Scientist: The target is the VapC ribonuclease R02377 from Rhizobium meliloti: MSFVDGSVIVAILNEEPGFEELEKRLSDADGKLCVSPLVRFEAVAALTRLRIIATKGKADRSDLIGEARELVDSFIQALSASEVTIDSHTGVRALDAMARYGKVAGHPAALNLGDCFAYAAAKESGLTLIYKGNDFSQTDLG

The starting design is a 63-residue minibinder: MTLVEILRAHKVYYQELYRRLQKMGNSKRIVKKLRATKSRLRALDELIKIVGKREEKERRRNQ

Predicted complex (target, then binder):
């Protein structure tokens, strides 16, 4: 099974440079794909921000949030992705990730909040992590 | 029906919806629906590629 970071979903939906390689990784991944509630939240938030810019601030923001939410939900559903739970155990592993690879720890991997939870979810269940660019390349999941 | 066949049927549906909306003027409501429908169609194109390849790989494993 593979855990999909929210940056992958946004890159594909927004056709960011290099998105075709991310599509290939989703196509080639063995077994079920997984996300978390935080992945869904971050993907919706990021896509909304990009669309506020694309519509030059003229589109109603509540409409853009709703549109992004529907689009992200439909994408996750079409992949038949499972949703993993974020609980206190995940929180502890995310704190361990922060201490080891976090931006606040000064590590070159510079994991932010979302990265630490993606790392924790993947480690907790022994999943491969699918991510954009070099976000996790300097971790043991890279 | 496979999942990719369902996605292709959705694409046909939203293509027709897009054509109908284009004939309905330029109110804020119609502009919003056109934007949402166009985004949906683009996402479906990418999903059909991904899901199609995943289903082909699954068929090969089950033979």
């Amino acid at each position: 099974m593979s855990f999909v970071d929210g940056s992958v979903i946004v890159a594909i939906l927004n056709e960011e440079p290099g998105f075709e390689e991310l599509e290939k990784r989703l196509s080639d991944a063995d077994g079920k794909l997984c996300v978390s509630p935080l992945v869904r939240f971050e993907a919706v938030a990021a896509l909304t921000r990009l669309r506020i810019i694309a519509t030059k601030g003229k589109a109603d923001r509540s409409d853009l949030i709703g549109e992004a939410r529907e689009l992200v939900d439909s994408f996750i559903q079409a992949l038949s992705a499972s949703e993993v739970t974020i609980d206190s155990h995940t929180g502890v592993r995310a704190l361990d990730a922060m201490a080891r690879y976090g931006k606040v720890a000064g590590h070159p991997a510079a994991l932010n909040l979302g990265d630490c939870f993606a790392y924790a979810a993947a480690k907790e269940s022994g999943l491969t992590l699918i991510y954009k660019g070099n976000d996790f390349s300097q971790t043991d999941l890279g | 029906m496979t999942l990719v066949e369902i996605l292709r049927a959705h694409k046909v549906y939203y293509q027709e919806l897009y054509r109908r909306l284009q004939k309905m003027g330029n109110s804020k409501r119609i502009v919003k629906k056109l934007r949402a429908t166009k985004s949906r169609l683009r996402a479906l194109d990418e999903l059909i590629k991904i899901v199609g390849k995943r289903e082909e790989k699954e068929r090969r494993r089950n033979q």

How does it sit on the target?

Colleague: Every binding verdict here, like every structure, comes from a computed prediction rather than a measurement. The binder lies against the target along its second helix. At one end, its Lys32 and Arg35 form salt bridges with target Asp63 and Glu67. In the middle, its Leu47 rests on target Phe75, Ala78 and Leu79. Farther along, its Arg54 and Lys57 hydrogen-bond to the target backbone between Leu26 and Gly31.

Scientist: What do the binder substitutions Arg35Phe, Arg40Gln and Glu46Tyr do together?

Colleague: Arg35 meets target Leu64 and Glu67, Arg40 hydrogen-bonds to target Ser74, and Glu46 lies against target Ile12, Phe19 and Glu23. Predicted binding is greatly reduced. The mutant has no reliable placement, so contacts cannot show which substitution is responsible.

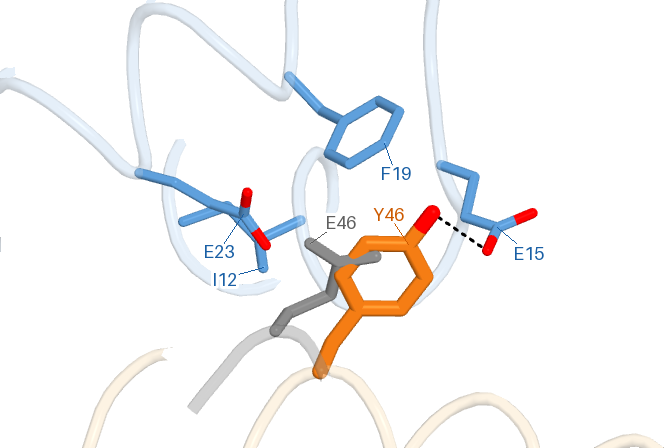
Glu46Tyr is shown with target Ile12, Glu15, Phe19 and Glu23, with the old side chain gray, the new one orange and target residues blue. In every panel, a dashed line is a polar contact in that particular model; the text follows the consensus of the predictions, so the two can differ.

Scientist: How about Glu46Val with Lys53Thr?

Colleague: Glu46 sits near the target's acidic Glu15 and Glu23, while Lys53 touches target Ser27. Computed binding goes up, and this becomes the current lead. Val46 contacts target Ile12 and Glu23, and Thr53 still touches Ser27. Relief of charge repulsion is a likely reason, though neither substitution is isolated.

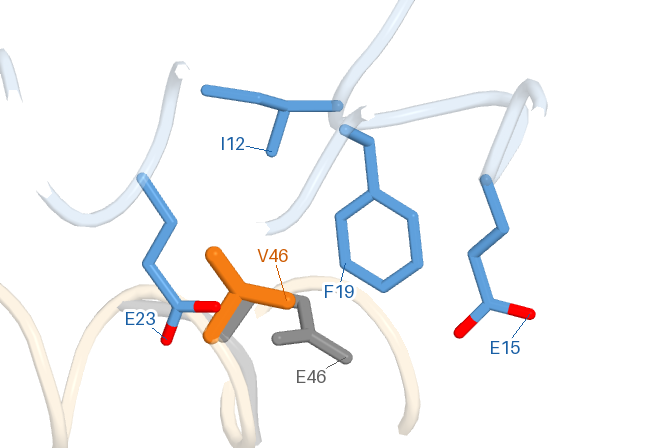
Glu46Val is shown with target Ile12, Glu15, Phe19 and Glu23.

Scientist: And Arg40Met alone?

Colleague: In the current lead, Arg40 forms a salt bridge with target Glu70. Predicted binding is essentially unchanged, so arginine stays. Methionine lies along target Glu70, Leu71 and Ser74, and that packing may offset the lost charge pair.

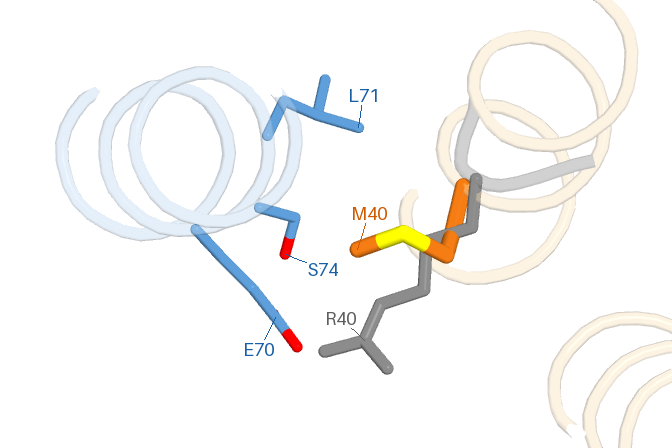
Arg40Met is shown with target Glu70, Leu71 and Ser74.

Scientist: What comes of Ser39Asp with Leu47Met?

Colleague: Ser39 hydrogen-bonds to target Arg51, and Leu47 covers target Phe75, Ala78 and Leu79. There is a large predicted loss, and neither is kept. Asp39 gains a salt bridge to Arg51, while Met47 no longer reaches Leu79. Stripping water from aspartate may cost more than the bridge returns, or flexible methionine may fit less well than leucine.

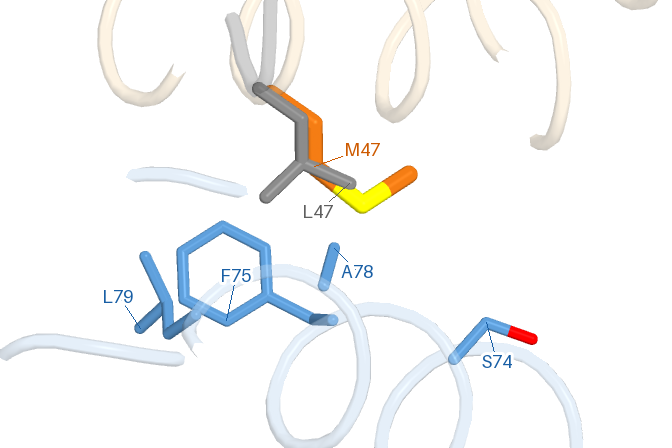
Leu47Met is shown with target Ser74, Phe75, Ala78 and Leu79.

Scientist: What about Ser39Gly, which removes the hydroxyl bonded to target Arg51?

Colleague: Computed binding stays about level, and the current lead stands. Glycine only grazes target Arg51 and Leu71, which suggests the hydrogen bond is dispensable.

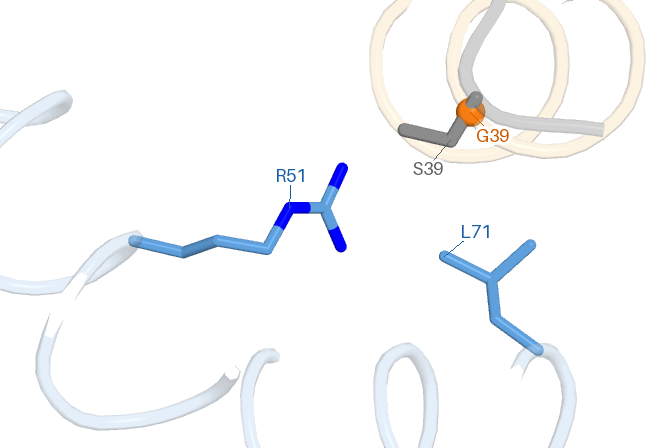
Ser39Gly is shown with target Arg51 and Leu71.

Scientist: How does a mutant with Tyr14Lys, Val46Arg and Thr53Lys fare?

Colleague: Tyr14, on the first helix, has no lasting target contact. Val46 touches target Ile12 and Glu23, and Thr53 touches target Ser27. This mutant is predicted to bind better and becomes the current lead. Arg46 stretches across target Ile12, Phe19 and Glu23 and forms salt bridges with Glu15 and Glu23. Lys14 makes no consistent contact, and the restored Lys53 still meets Ser27. Arginine plausibly suits this patch by combining a hydrocarbon stem with a positive tip, but the gain belongs to the three substitutions together.

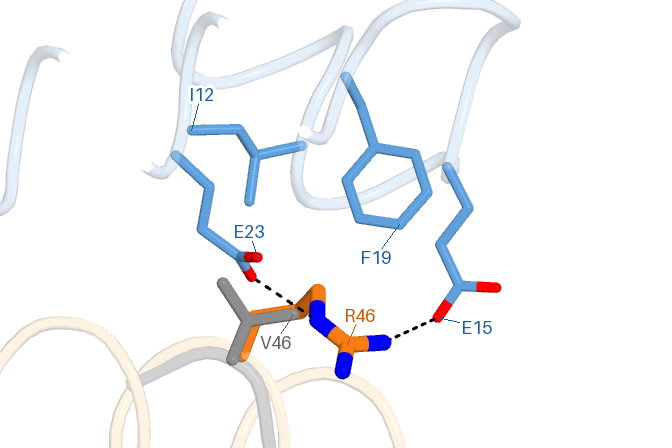
Val46Arg is shown with target Ile12, Glu15, Phe19 and Glu23.

Scientist: What happens with Arg54Ile and Lys57Tyr?

Colleague: Arg54 hydrogen-bonds to the target backbone at Leu26, Ala29 and Gly31. Lys57 does so at Asp28 and Ala29, and pairs with target Asp30. Computed binding goes down sharply, and both are dropped. No dependable binding position emerges, perhaps because the replacements cannot reproduce that polar network.

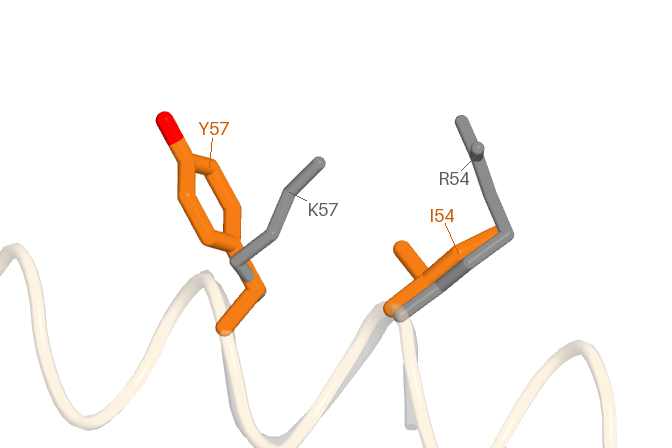
Arg54Ile and Lys57Tyr are shown with the old binder laid onto the new pose and no target residues drawn.

Scientist: And Leu7Val, Ala36Asn and Leu47Met?

Colleague: Leu7, on the first helix, brushes target Ala78. Ala36 rests on target Glu67, and Leu47 on target Phe75 and Ala78. The predicted effect is negative, so the current lead stays. Val7 remains marginal, Asn36 adds a hydrogen bond to target Glu70, and Met47 adds contact with target Ser74. These contacts do not explain the loss, though binder Leu3 and Arg35 give up some packing elsewhere.

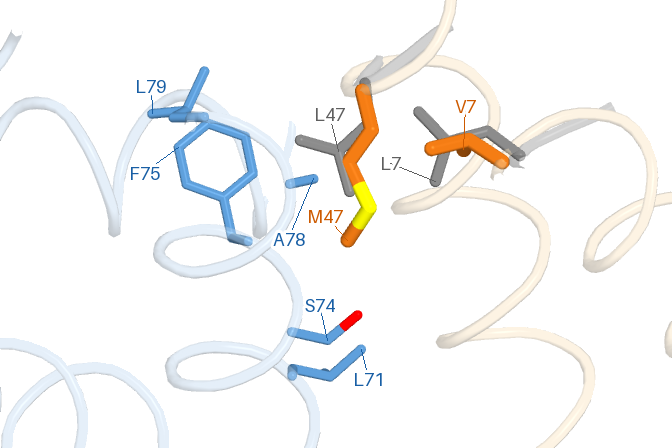
Leu47Met and Leu7Val are shown with target Leu71, Ser74, Phe75, Ala78 and Leu79.

Scientist: What does Arg40Met do in the current lead?

Colleague: Here Arg40 only skims target Leu71 and Ser74. Predicted binding is slightly improved, and this becomes the current lead. Met40 settles against target Glu70, Leu71 and Ser74, and binder Leu7 closes onto target Ala78. Arginine has no salt bridge to surrender this time, which may be why the same substitution now helps a little.

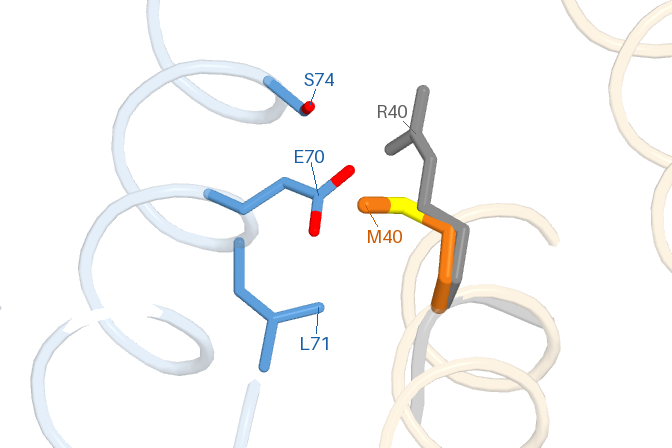
Arg40Met is shown with target Glu70, Leu71 and Ser74.

Scientist: How about Arg35Ala, Ser39Asp and Arg54Gln?

Colleague: Arg35 pairs with target Glu67, Ser39 meets target Arg51 and Leu71, and Arg54 holds the target backbone while touching Ser27 and Leu33. The mutant is predicted to bind far worse and is set aside. Its placement is uncertain. Removing two positive charges and adding a negative one probably suits this acidic surface poorly.

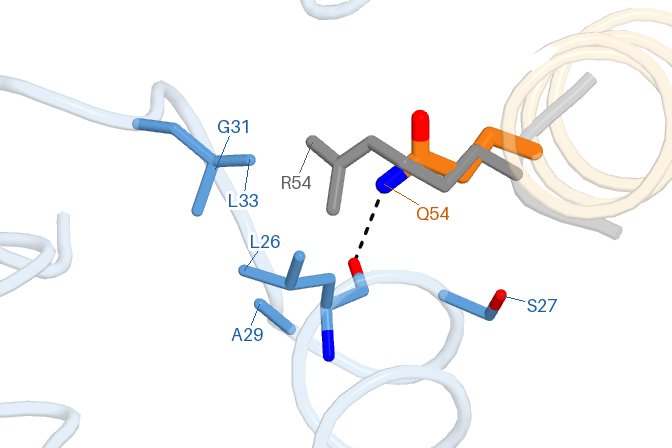
Arg54Gln is shown with target Leu26, Ser27, Ala29, Gly31 and Leu33.

Scientist: Binder Met40 lies on target Glu70, Leu71 and Ser74. What does Met40Phe do?

Colleague: The predicted effect is about neutral, so methionine stays. Phenylalanine touches the same residues, suggesting that this spot accepts either hydrophobic shape.

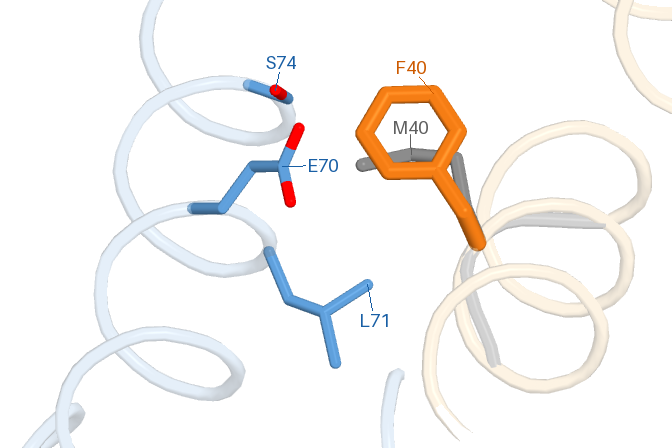
Met40Phe is shown with target Glu70, Leu71 and Ser74.

Scientist: What follows from Ala36Asn, Ser39Leu and Arg42Tyr?

Colleague: Ala36 touches target Glu67, Ser39 hydrogen-bonds to target Arg51, and Arg42 pairs with target Glu15. Predicted binding is reduced, and none is kept. Asn36 hydrogen-bonds to target Glu70, and Leu39 leans on target Arg51 and Leu71. Tyr42 bonds to the backbone of target Ile12 and touches Leu13 and Glu15. Glu15 loses its salt bridges to binder positions 42 and 46, which may outweigh the new contacts.

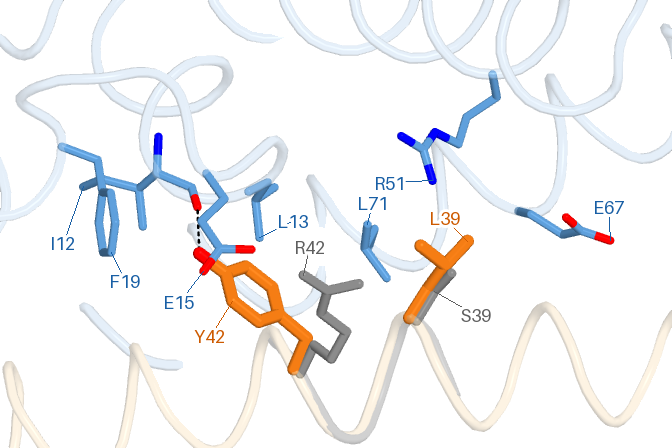
Ser39Leu and Arg42Tyr are shown with target Ile12, Leu13, Glu15, Phe19, Arg51, Glu67 and Leu71.

Scientist: And Arg35Trp with Ile50Phe?

Colleague: Arg35 contacts target Leu64 and Glu67, while Ile50 contacts target Glu23 and Leu26. Predicted binding is roughly unchanged, and the current lead stands. The binder shifts, placing Trp35 on target Thr55, Lys58 and Ala59, while Phe50 also reaches target Ile12, Phe75 and Leu79. Binder Lys32 loses target Asp63, but binder Lys14 pairs with target Glu67. The gains and losses appear to cancel.

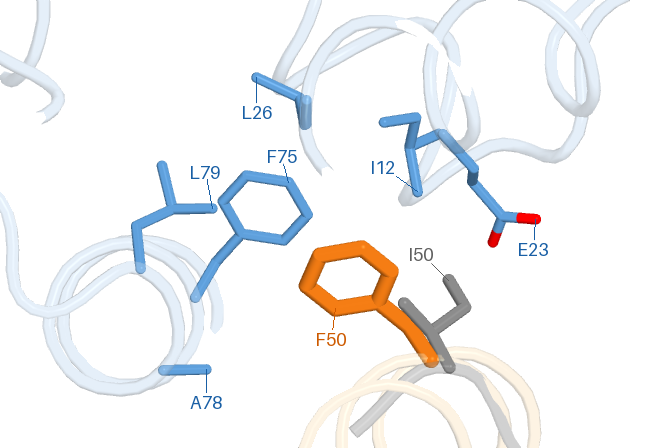
Ile50Phe is shown with target Ile12, Glu23, Leu26, Phe75, Ala78 and Leu79, with the old binder laid onto the new pose.

Scientist: What about His10Ser, Met40Arg and Arg46Glu?

Colleague: His10, on the first helix, has no regular target partner. Met40 lies over target Leu71 and its neighbours, and Arg46 bridges target Glu15 and Glu23. The predicted loss is large, so the mutant is dropped. It cannot be placed with confidence. Renewed repulsion at position 46 is a reasonable suspect, though it is not isolated.

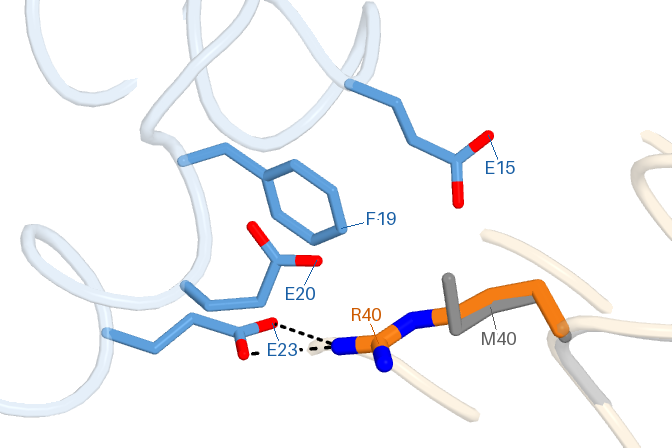
Met40Arg is shown with target Glu15, Phe19, Glu20 and Glu23, with the old binder laid onto the new pose.

Scientist: How do Ala36His and Ile50Tyr fare?

Colleague: Ala36 sits against target Glu67, and Ile50 against target Glu23 and Leu26. Computed binding goes down steeply, and neither is carried forward. There is no trustworthy arrangement to inspect. Since phenylalanine is tolerated at 50 in another mutant, size alone seems an unlikely cause there. Burying tyrosine's hydroxyl, or crowding at 36, could be responsible.

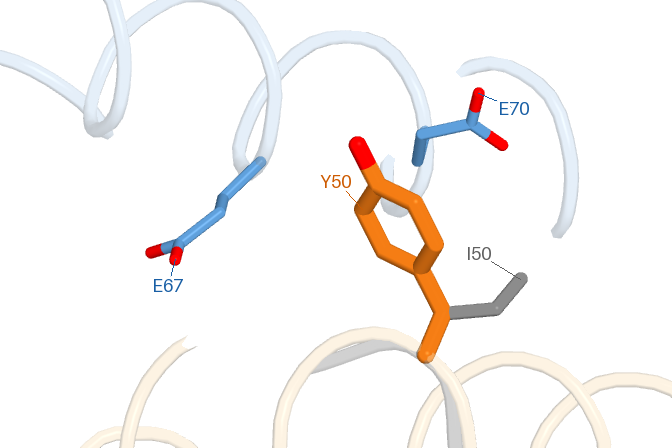
Ile50Tyr is shown with target Glu67 and Glu70, with the old binder laid onto the new pose.

Scientist: What do Ala36Arg, Val51Trp and Lys57Met do?

Colleague: Ala36 touches target Glu67, and Val51 scarcely reaches target Ala78 and Leu79. Lys57 bonds to the backbone of target Asp28 and pairs with Asp30. The predicted effect is strongly negative, leaving the current lead in place. Arg36 bridges to target Glu70, and Trp51 hydrogen-bonds to the backbone of target Ala78 while touching Leu79 and Ser80. Met57 merely rests on Asp28. Losing lysine's polar contacts, or accommodating the added bulk, may outweigh those additions.

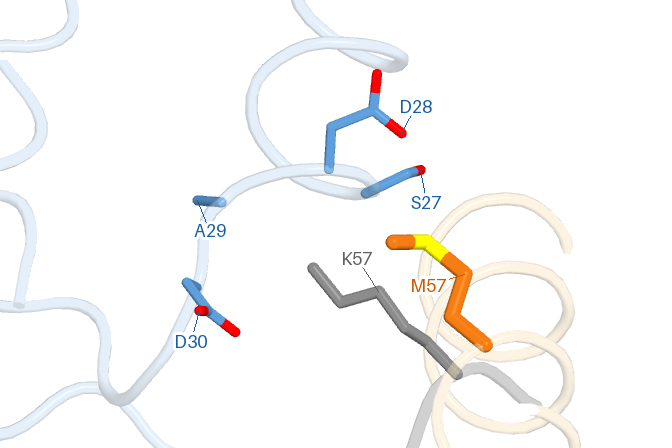
Lys57Met is shown with target Ser27, Asp28, Ala29 and Asp30.

Scientist: Which design comes out best overall?

Colleague: The one carrying Tyr14Lys, Arg40Met and Glu46Arg relative to the start. It is predicted to bind far better than the starting design, with a confidently modelled interface: MTLVEILRAHKVYKQELYRRLQKMGNSKRIVKKLRATKSMLRALDRLIKIVGKREEKERRRNQ

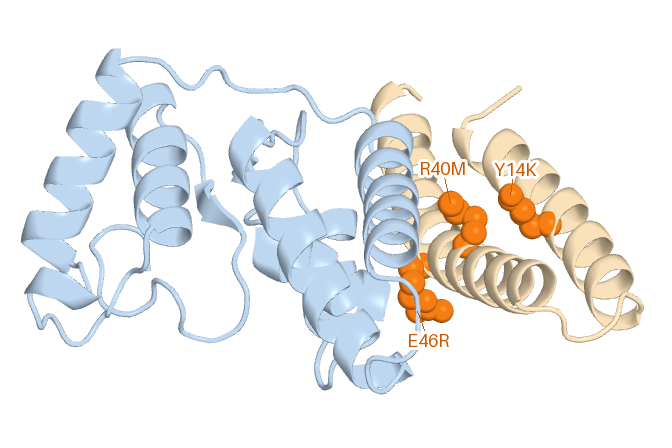
The whole final complex is shown with the target pale blue, the binder pale orange and side chains that differ from the start as orange spheres.

Scientist: So what does this target want from a binder?

Colleague: The predictions favor a positively charged helix with a hydrophobic middle. They favor arginine at binder positions 42 and 46, facing the target's acidic Glu15 and Glu23 patch, with binder Lys49 also pairing with Glu23. In the middle they favor leucine at 47, isoleucine or possibly phenylalanine at 50, and, weakly, methionine or phenylalanine at 40. At the ends, they favor keeping Arg54 and Lys57 on the target loop around Asp30, and Lys32 and Arg35 on target Asp63 and Glu67, although a shifted binder can compensate for losing those latter pairs.

Small residues look safest at binder positions 36 and 39: alanine at the first, serine or glycine at the second. The predictions lean against acidic residues at 39 or 46, methionine at 47, tyrosine at 50, and giving up the polar contacts at 54 and 57. Those cautions come from combined substitutions, so individual blame remains uncertain.